The target is an archaeal protein tyrosine phosphatase (ARSC2, arsC).

Target sequence: MVWFINPEHHRGGMRLLFVCVGNTCRSQMAEALAKHKGHEAQSAGTSPGSAVAPEAIEAIGEKGIGMGGQYPKSVDDIDTRGFDRIISMGCGVECPRLPMDDDWGIEDPHGGDVAFYRRTRDKIEGLLDLLE

Starting nanobody, numbered sequentially along its chain: QVQLQESGGGLVQPGGSLRLSCAASGSTSSILFMGWYRQVPGKERELVATISDRGNTYFADSARGRFTISRGNAKNTVYLQMNNLKPEDTAVYYCWSLSSENPYAATWGQGTQVTVSS

Predicted complex (target, then binder):
């Protein structure tokens, strides 16, 4: 018997931009989780780091979600006009030139262990579930 | 490039046990994660358990303490040991893998039915 997958997870998706400072942790996890939920998503940083954090890759990979093709990039390289929502992870005053729709105020897990990243992942996932 | 085949599903009484197997074939040397999702009709798939290529494991709250996940000797087979099964564990169980060769999306098996009923 073939199971019916709820198609609403794959329809009605939004175009989302997630912004933090380094674009190595929070906004990268948000991008991956949003894509998994059927959104179009990108992420960027105000001061991008060199690579996606290994702990972020581990925490997201545990959910069966890949982060291939994701990399830190500057908000200055993003055309913000194409997004339905632009969401700050908590970059505050460092994001004043962007038309932010939301600020999720998520604690920066940078330098923390994978357990910290797991909590961050779960919080982002919960906030994504509220977008509709 | 990776193909997954689940086995070991079936009908079991509440409190019983089942062991699911997932055999990976194809380009298996690049697998980073393998694990299990399950799906009840009309609901979204939910994570059950994950094992990394380094042996790290992760469990959803519903599975923690009752289920274990392990790899076979060749690291191409993953086992989900499910103990103390409850009616709410009834679902189709899907094996998945994530590889560095295709890091954008997991590869999924066809699923195996687990039914917990007296």
């Amino acid at each position: 018997m073939v199971w019916f997958i709820n198609p609403e997870h794959h329809r009605g998706g939004m175009r989302l931009l997630f912004v933090c400072v380094g674009n190595t942790c929070r906004s990268q996890m948000a991008e991956a989780l949003a894509k998994h939920k059927g959104h179009e998503a990108q992420s960027a940083g105000t001061s991008p780091g060199s690579a996606v954090a290994p702990e972020a890759i581990e925490a997201i990979g545990e959910k069966g979600i890949g982060m291939g093709g994701q990399y830190p990039k500057s908000v200055d390289d993003i055309d913000t006009r194409g997004f339905d929502r632009i969401i700050s992870m908590g970059c505050g005053v460092e994001c004043p030139r962007l038309p932010m729709d939301d600020d999720w105020g998520i604690e920066d897990p940078h330098g923390g262990d994978v357990a910290f990243y797991r909590r961050t992942r779960d919080k982002i996932e919960g906030l994504l579930d509220l977008l509709e | 490039q990776v193909q997954l085949q689940e086995s070991g599903g079936g009908l079991v009484q509440p409190g019983g046990s089942l062991r699911l197997s997932c055999a990976a074939s194809g380009s298996t040397s690049s697998i980073l994660f393998m694990g299990w999702y399950r799906q009840v009709p009309g609901k979204e798939r939910e994570l059950v358990a994950t094992i990394s290529d380094r042996g790290n494991t992760y469990f959803a709250d519903s599975a923690r303490g009752r289920f274990t996940i392990s790899r076979g000797n060749a690291k191409n087979t993953v086992y989900l040991q499910m103990n103390n099964l409850k009616p709410e564990d009834t679902a189709v169980y899907y094996c998945w893998s994530l590889s560095s060769e295709n890091p954008y999306a997991a590869t999924w098996g066809q699923g195996t039915q687990v039914t917990v009923s007296s």

All structures and effects on binding described here are computed predictions, and none comes from a laboratory measurement.

## Round 1

Changing asparagine 56 to isoleucine and tyrosine 58 to phenylalanine, both in the binder's CDR2, gives a large predicted loss against the starting design, the initial parent. There, Asn56 only grazes target Glu58, while Tyr58 rests against target Glu62 and Arg118 and hydrogen-bonds to Arg121. Phenylalanine lacks the hydroxyl for that bond, but the variant has no reliable pose and either substitution could be responsible.

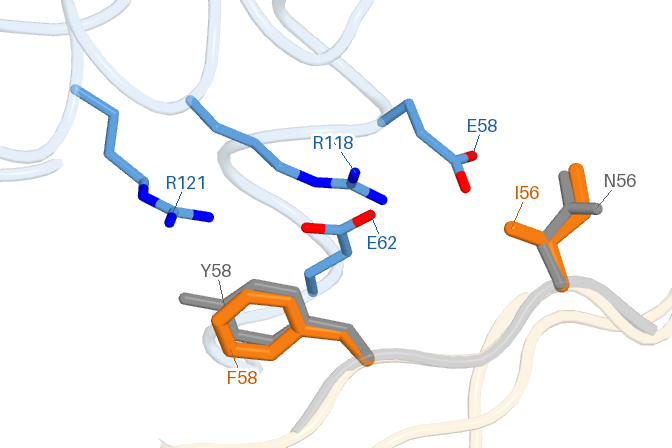
Tyrosine 58 to phenylalanine and asparagine 56 to isoleucine, laid onto the parent's pose near target Glu58, Glu62, Arg118 and Arg121, with old side chains gray, new ones orange and target residues blue. Here and below, any dashes link polar atoms that lie close in one sampled model; only those that persist from model to model count as bonds in the text.

## Round 2

Phenylalanine 33 to tyrosine in CDR1, with proline 103 to isoleucine in CDR3, produces a large predicted loss. In the parent, Phe33 lies on a target helix at Glu58 and Gly61, and Pro103 makes backbone hydrogen bonds with Met67 and Gly68 in the following loop. Both sites change at once, and the variant cannot be placed with confidence.

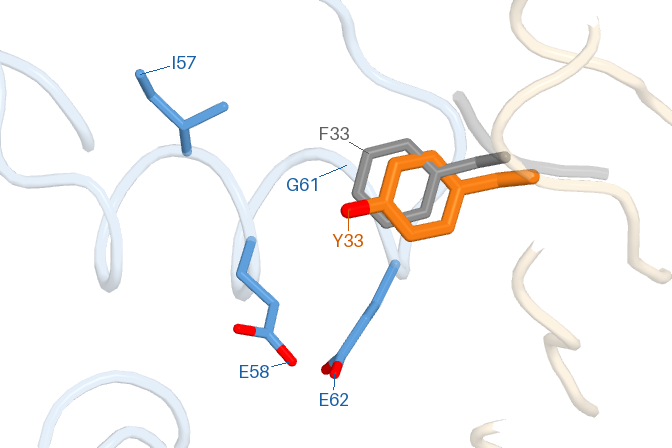
Phenylalanine 33 to tyrosine, with target Ile57, Glu58, Gly61 and Glu62.

## Round 3

Proline 103 to histidine, made alone, brings a large predicted gain and becomes the parent. His103 keeps none of proline's contacts and has no consistent target partner. Instead the pose shifts: binder Leu98 reaches target Gly61, and binder Tyr104 forms a backbone hydrogen bond with target Gly66. The benefit therefore seems indirect, perhaps reflecting how CDR3 settles with this particular side chain.

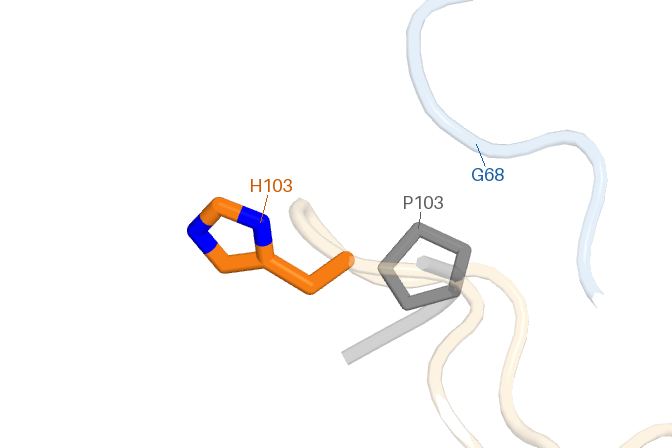
Proline 103 to histidine, with target Gly68.

## Round 4

Asparagine 56 to aspartate, tyrosine 58 to arginine and leucine 98 to isoleucine together cause a large predicted loss. The parent's Tyr58 contacts target Glu62, Arg118 and Arg121, and its Leu98, in CDR3, covers target Gly61, Ile65 and Gly66. An arginine might be repelled by the target's arginines, and Asp56 by target Glu58, but no dependable pose emerges to support either idea.

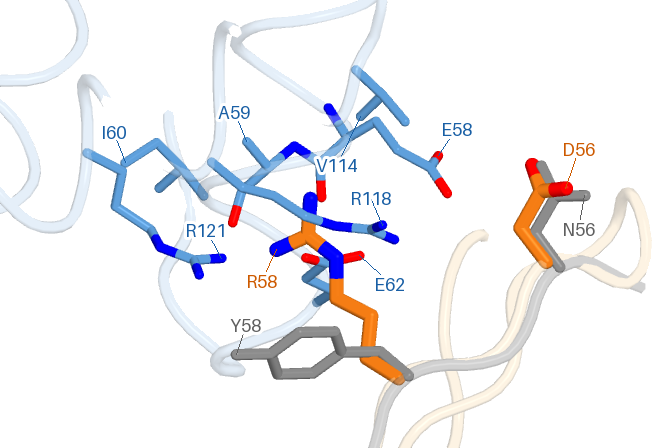
Tyrosine 58 to arginine and asparagine 56 to aspartate, laid onto the parent's pose near target Glu58, Glu62, Arg118 and Arg121.

## Round 5

Two CDR3 substitutions, histidine 103 to aspartate and alanine 106 to glutamate, yield a predicted gain, and both are carried forward. Unlike histidine, Asp103 engages the target, lying against Gly68 and hydrogen-bonding to the Gly69 backbone. Glu106 rests on target Gly66, whereas alanine only brushed Gly64. Glycines leave backbone amides accessible, which may suit carboxylates, although neither substitution is isolated here.

The pose also moves. Binder Tyr37 transfers its hydrogen bond from the backbone of target Lys63 to that of Gly64, binder Arg54 forms a salt bridge with target Glu58, and binder Tyr58 leaves target Arg118 and Arg121.

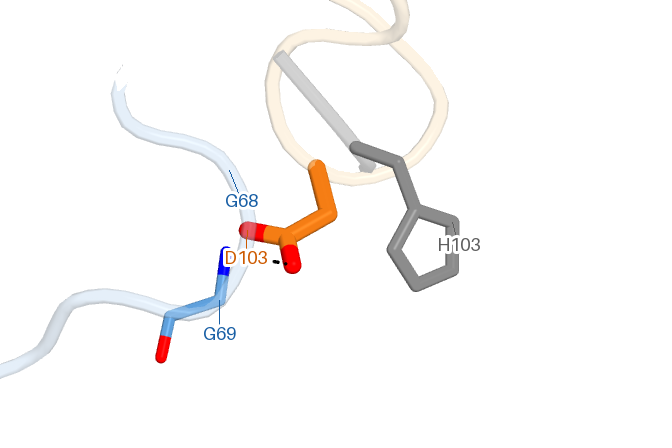
Histidine 103 to aspartate, with the old binder laid onto the new pose beside target Gly68 and Gly69.

## Round 6

Threonine 50 to lysine in CDR2 results in a large predicted loss. Thr50 sits against target Glu62 and hydrogen-bonds to its backbone. Lysine might seem a natural partner for a glutamate, yet the variant finds no credible pose. The site probably needs a short polar side chain and has little room for a long one.

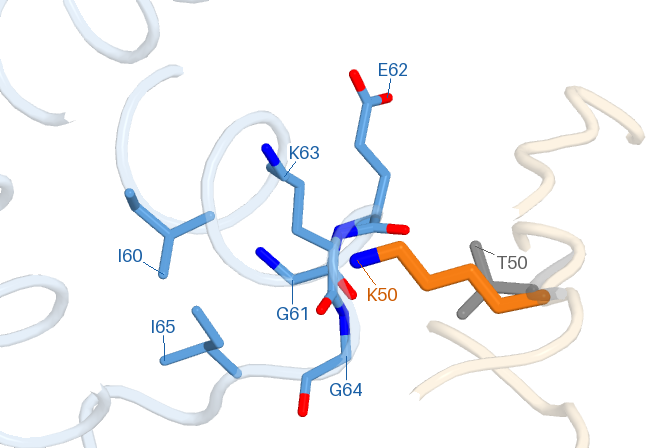
Threonine 50 to lysine, laid onto the parent's pose near target Gly61, Glu62, Lys63 and Gly64.

## Round 7

Combining tyrosine 58 to asparagine, aspartate 103 to leucine and tyrosine 104 to glycine leads to a large predicted loss. Asn58 trades the ring's packing on target Glu62 and Lys63 for a hydrogen bond to the Glu62 backbone. Leu103 gives up the bond to target Gly69, but touches Val52 and pairs backbones with Gly68. Gly104 merely skims the target loop, where Tyr104 leaned on target Ile57. Losing that hydrophobic contact is a plausible cause, though the effects cannot be separated.

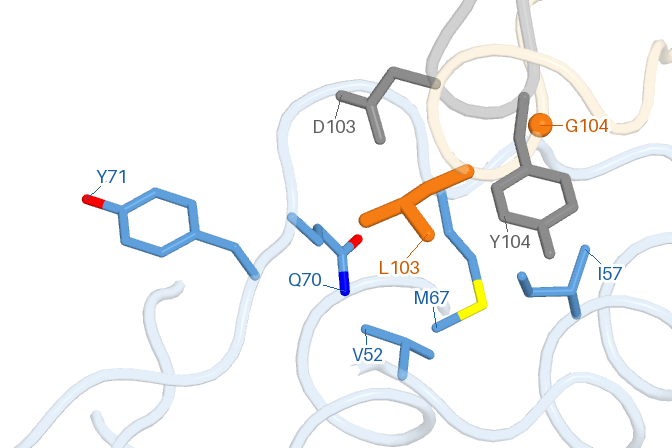
Aspartate 103 to leucine and tyrosine 104 to glycine, with the old binder laid onto the new pose near target Val52, Ile57 and Met67.

## Round 8

With phenylalanine 33 to tyrosine, asparagine 56 to threonine and aspartate 103 to tyrosine, the predicted loss is large. The parent's Phe33 spans target Glu58, Gly61 and Glu62, its Asp103 meets target Gly68 and Gly69, and its Asn56 is peripheral. Added bulk at either closely packed site could be disruptive, but the variant's placement is too uncertain to tell.

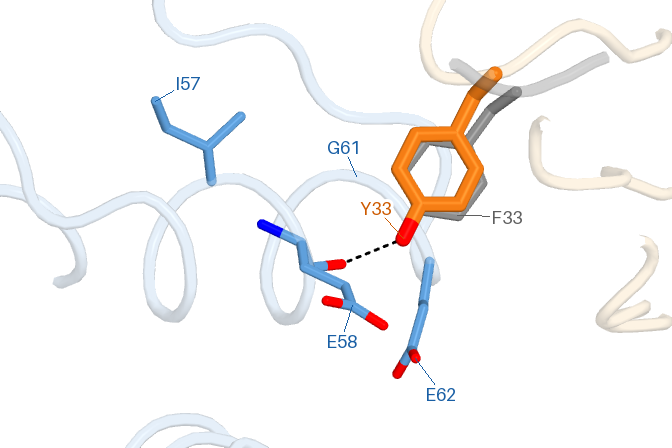
Phenylalanine 33 to tyrosine beside target Ile57, Glu58, Gly61 and Glu62.

## Round 9

Leucine 32 to lysine in CDR1, tyrosine 104 to tryptophan and glutamate 106 to lysine give a large predicted loss. Lys32 is as marginal as leucine was, grazing target Glu58 rather than Ile57. Trp104 stays on target Ile57 and adds a backbone hydrogen bond with Met67, while Lys106 exchanges packing on target Gly66 for a bond to the Gly64 backbone. Binder Leu98 gains target Gly61, and binder Asp103 slips off Gly68. These modest rearrangements do not explain the result.

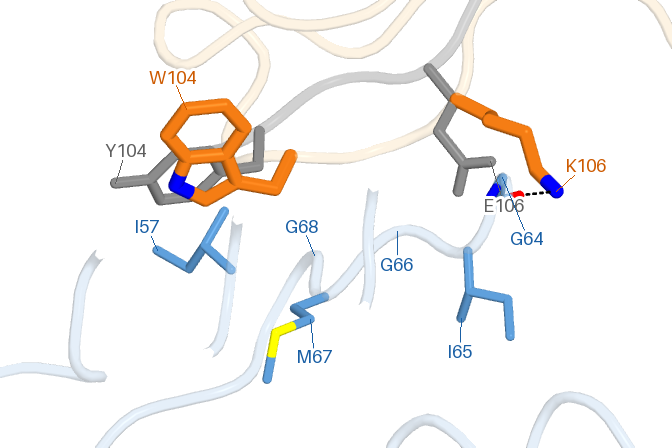
Tyrosine 104 to tryptophan and glutamate 106 to lysine, with target Ile57 and the loop from Gly64 to Gly68.

## Round 10

Glutamate 106 to methionine leaves predicted binding essentially unchanged, and the parent is kept. Methionine extends the contact from target Gly66 to Gly64 and Ile65. Binder Tyr37, Arg45 and Leu98 pick up target His36, Trp3 and Gly61, respectively, while binder Asp103 stops packing on Gly68. A negative charge thus appears dispensable at position 106, and broader contact brings no evident advantage.

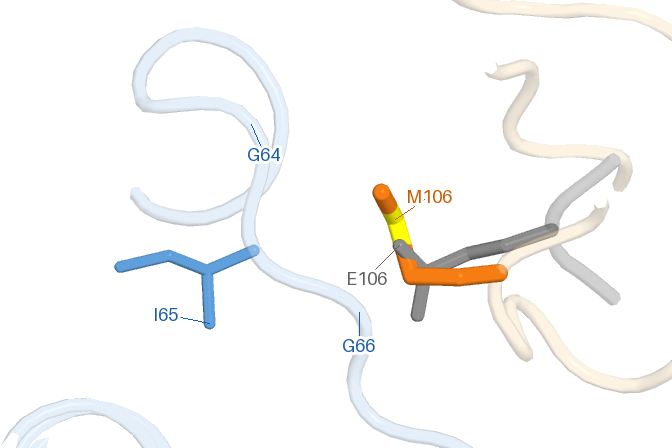
Glutamate 106 to methionine, with target Gly64, Ile65 and Gly66.

## Round 11

Pairing phenylalanine 33 to tryptophan with tyrosine 104 to arginine incurs a large predicted loss. In the parent, both rings lie on the same target helix, Phe33 over Gly61 and Tyr104 against Ile57. Tryptophan may be too large for the first site, and arginine too polar for the second. Without a trustworthy pose, both explanations remain tentative.

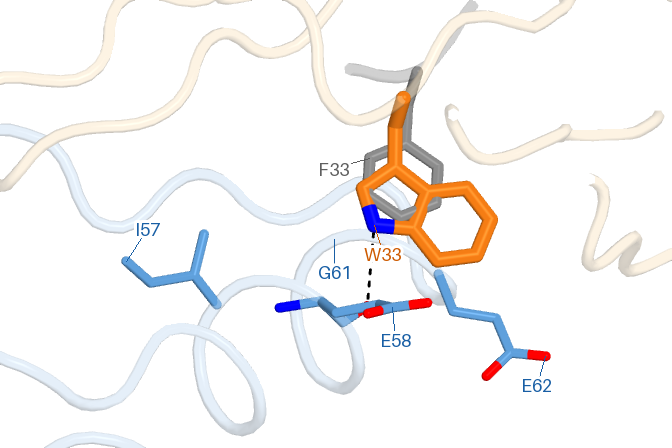
Phenylalanine 33 to tryptophan, with target Ile57, Glu58, Gly61 and Glu62.

## Round 12

For phenylalanine 33 to tyrosine with tryptophan 96 to leucine, the outcome is a large predicted loss. Trp96, at the base of CDR3, lies on target Gly64, where a flat ring can approach the backbone closely. Leucine offers less surface, but no clear binding mode is found, and the change at position 33 could account for the result.

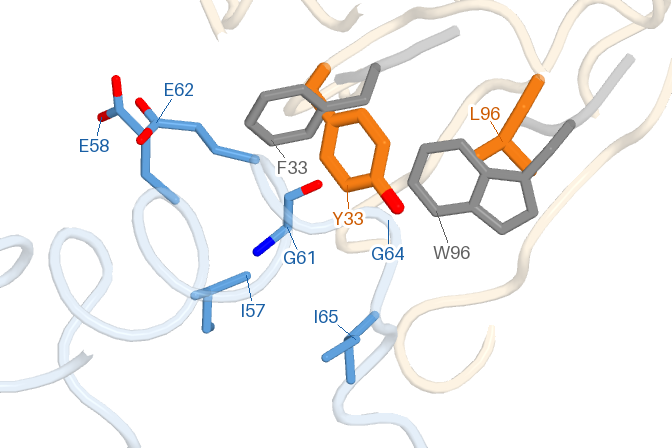
Phenylalanine 33 to tyrosine and tryptophan 96 to leucine, with target Ile57, Glu58, Gly61, Glu62, Gly64 and Ile65.

## Round 13

Leucine 32 to asparagine makes no appreciable predicted difference and is not retained. Leu32 only brushes target Ile57, and Asn32 has no lasting contact, suggesting that this position contributes little. Elsewhere, binder Tyr104 and Glu106 gain hydrogen bonds to the backbone of target Met67 and Gly66, respectively. Binder Trp108 reaches target Met1, and binder Asp103 loses its packing on Gly68.

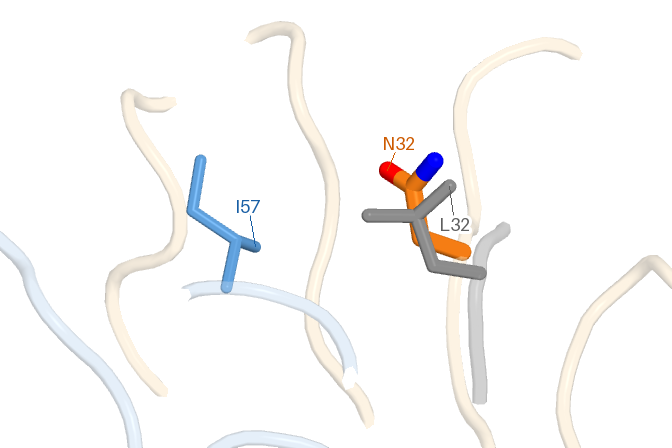
Leucine 32 to asparagine, with target Ile57.

## Round 14

Aspartate 103 to serine, on its own, causes a large predicted loss. Serine makes only glancing contact with target Met67, Gly68 and Gly69, lacking aspartate's packing and hydrogen bond, and binder Tyr58 comes away from target Glu62. Since histidine was favorable here without steady contact, the lost bond is probably not the whole explanation. This side chain may also influence how CDR3 sits.

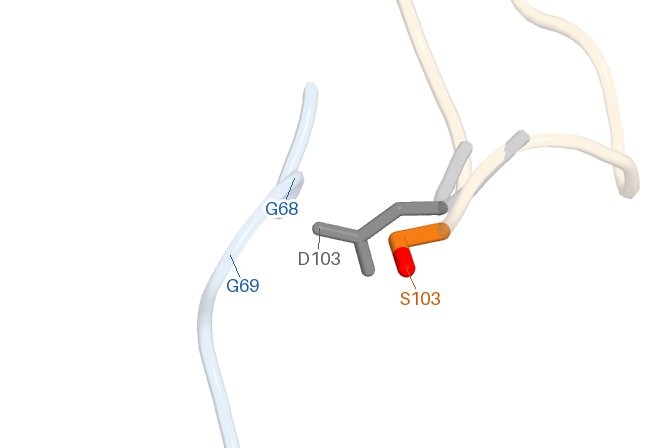
Aspartate 103 to serine, with target Gly68 and Gly69.

## Round 15

Serine 29 to phenylalanine in CDR1, tyrosine 58 to glutamate and leucine 98 to valine deliver a predicted gain, and this variant becomes the parent. Neither residue at position 29 contacts the target consistently. Binder Glu58 still packs on target Glu62, despite their like charges, but no longer on Lys63. Val98 only skims target Ile65 and Gly66, having left leucine's closer contact with Gly66.

These local changes do not account for the gain. It may arise nearby, as binder Leu47 reaches target Gly64 and binder Tyr104 makes backbone hydrogen bonds with Met67 and Gly68, while binder Asp103 releases Gly68 and Gly69. No individual substitution can be credited.

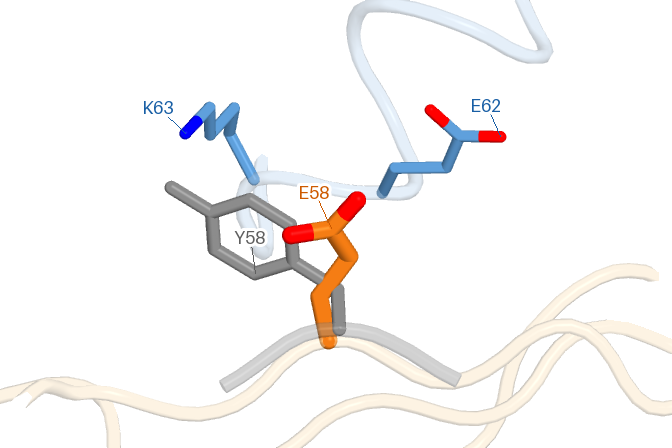
Tyrosine 58 to glutamate, with target Glu62 and Lys63.

## Round 16

Phenylalanine 33 to tyrosine, now alone, gives a large predicted loss. Tyr33 preserves the packing on target Glu58, Gly61 and Glu62 and even adds a hydrogen bond to the Glu58 backbone, so the contacts offer no direct explanation. Accommodating and desolvating the hydroxyl may cost more than the bond returns. This substitution may also have contributed to the predicted losses in rounds 2, 8 and 12.

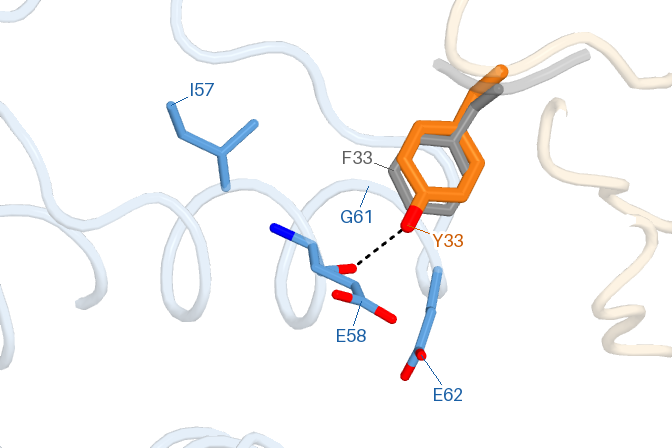
Phenylalanine 33 to tyrosine near target Ile57, Glu58, Gly61 and Glu62.

## Resulting design

The best design is that of round 15, with a confidently modelled interface and a large predicted gain over the start. It carries serine 29 to phenylalanine, tyrosine 58 to glutamate, leucine 98 to valine, proline 103 to aspartate and alanine 106 to glutamate.

Final sequence: QVQLQESGGGLVQPGGSLRLSCAASGSTFSILFMGWYRQVPGKERELVATISDRGNTEFADSARGRFTISRGNAKNTVYLQMNNLKPEDTAVYYCWSVSSENDYAETWGQGTQVTVSS

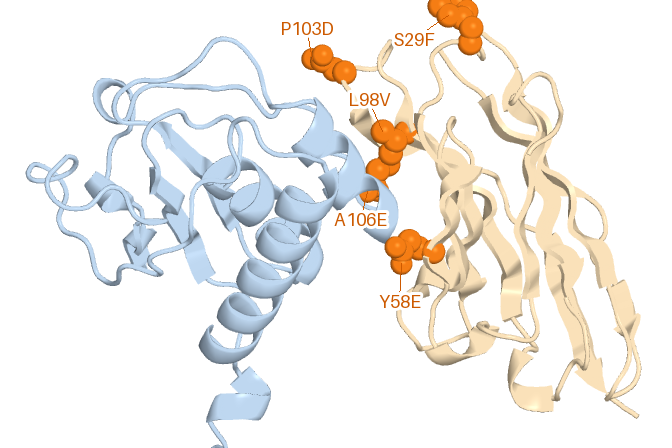
The whole final complex, with the target pale blue, the binder pale orange and side chains that differ from the start as orange spheres.

The predictions favor a binder that fits closely against the target helix from Ile57 to Lys63 and the glycine-rich loop after it, using flat side chains and hydrogen bonds to the target backbone. On the helix, they favor phenylalanine at binder position 33 over target Gly61, and a short polar residue, threonine, at position 50 beside target Glu62. Binder Tyr104 covers target Ile57 and pairs backbones with Met67 and Gly68, although it was never varied alone.

Around target Gly64, the modelled interface rests on the aromatic binder residues Tyr37 and Trp96, together with Leu47. Binder position 106 suits a long side chain against target Gly66, either glutamate or methionine. Position 103 is sensitive even without direct contact: histidine is preferred to proline, and aspartate to serine. Position 32 accepts asparagine, and position 58 can carry glutamate in the final context.

The predictions argue most clearly against tyrosine at binder position 33, lysine at 50 and serine at 103. Tryptophan at 33 and replacements of Trp96 or Tyr104 are also suspect, but only from combined substitutions. An extra hydrogen bond or an apparently complementary charge is not enough to secure a predicted gain on this surface.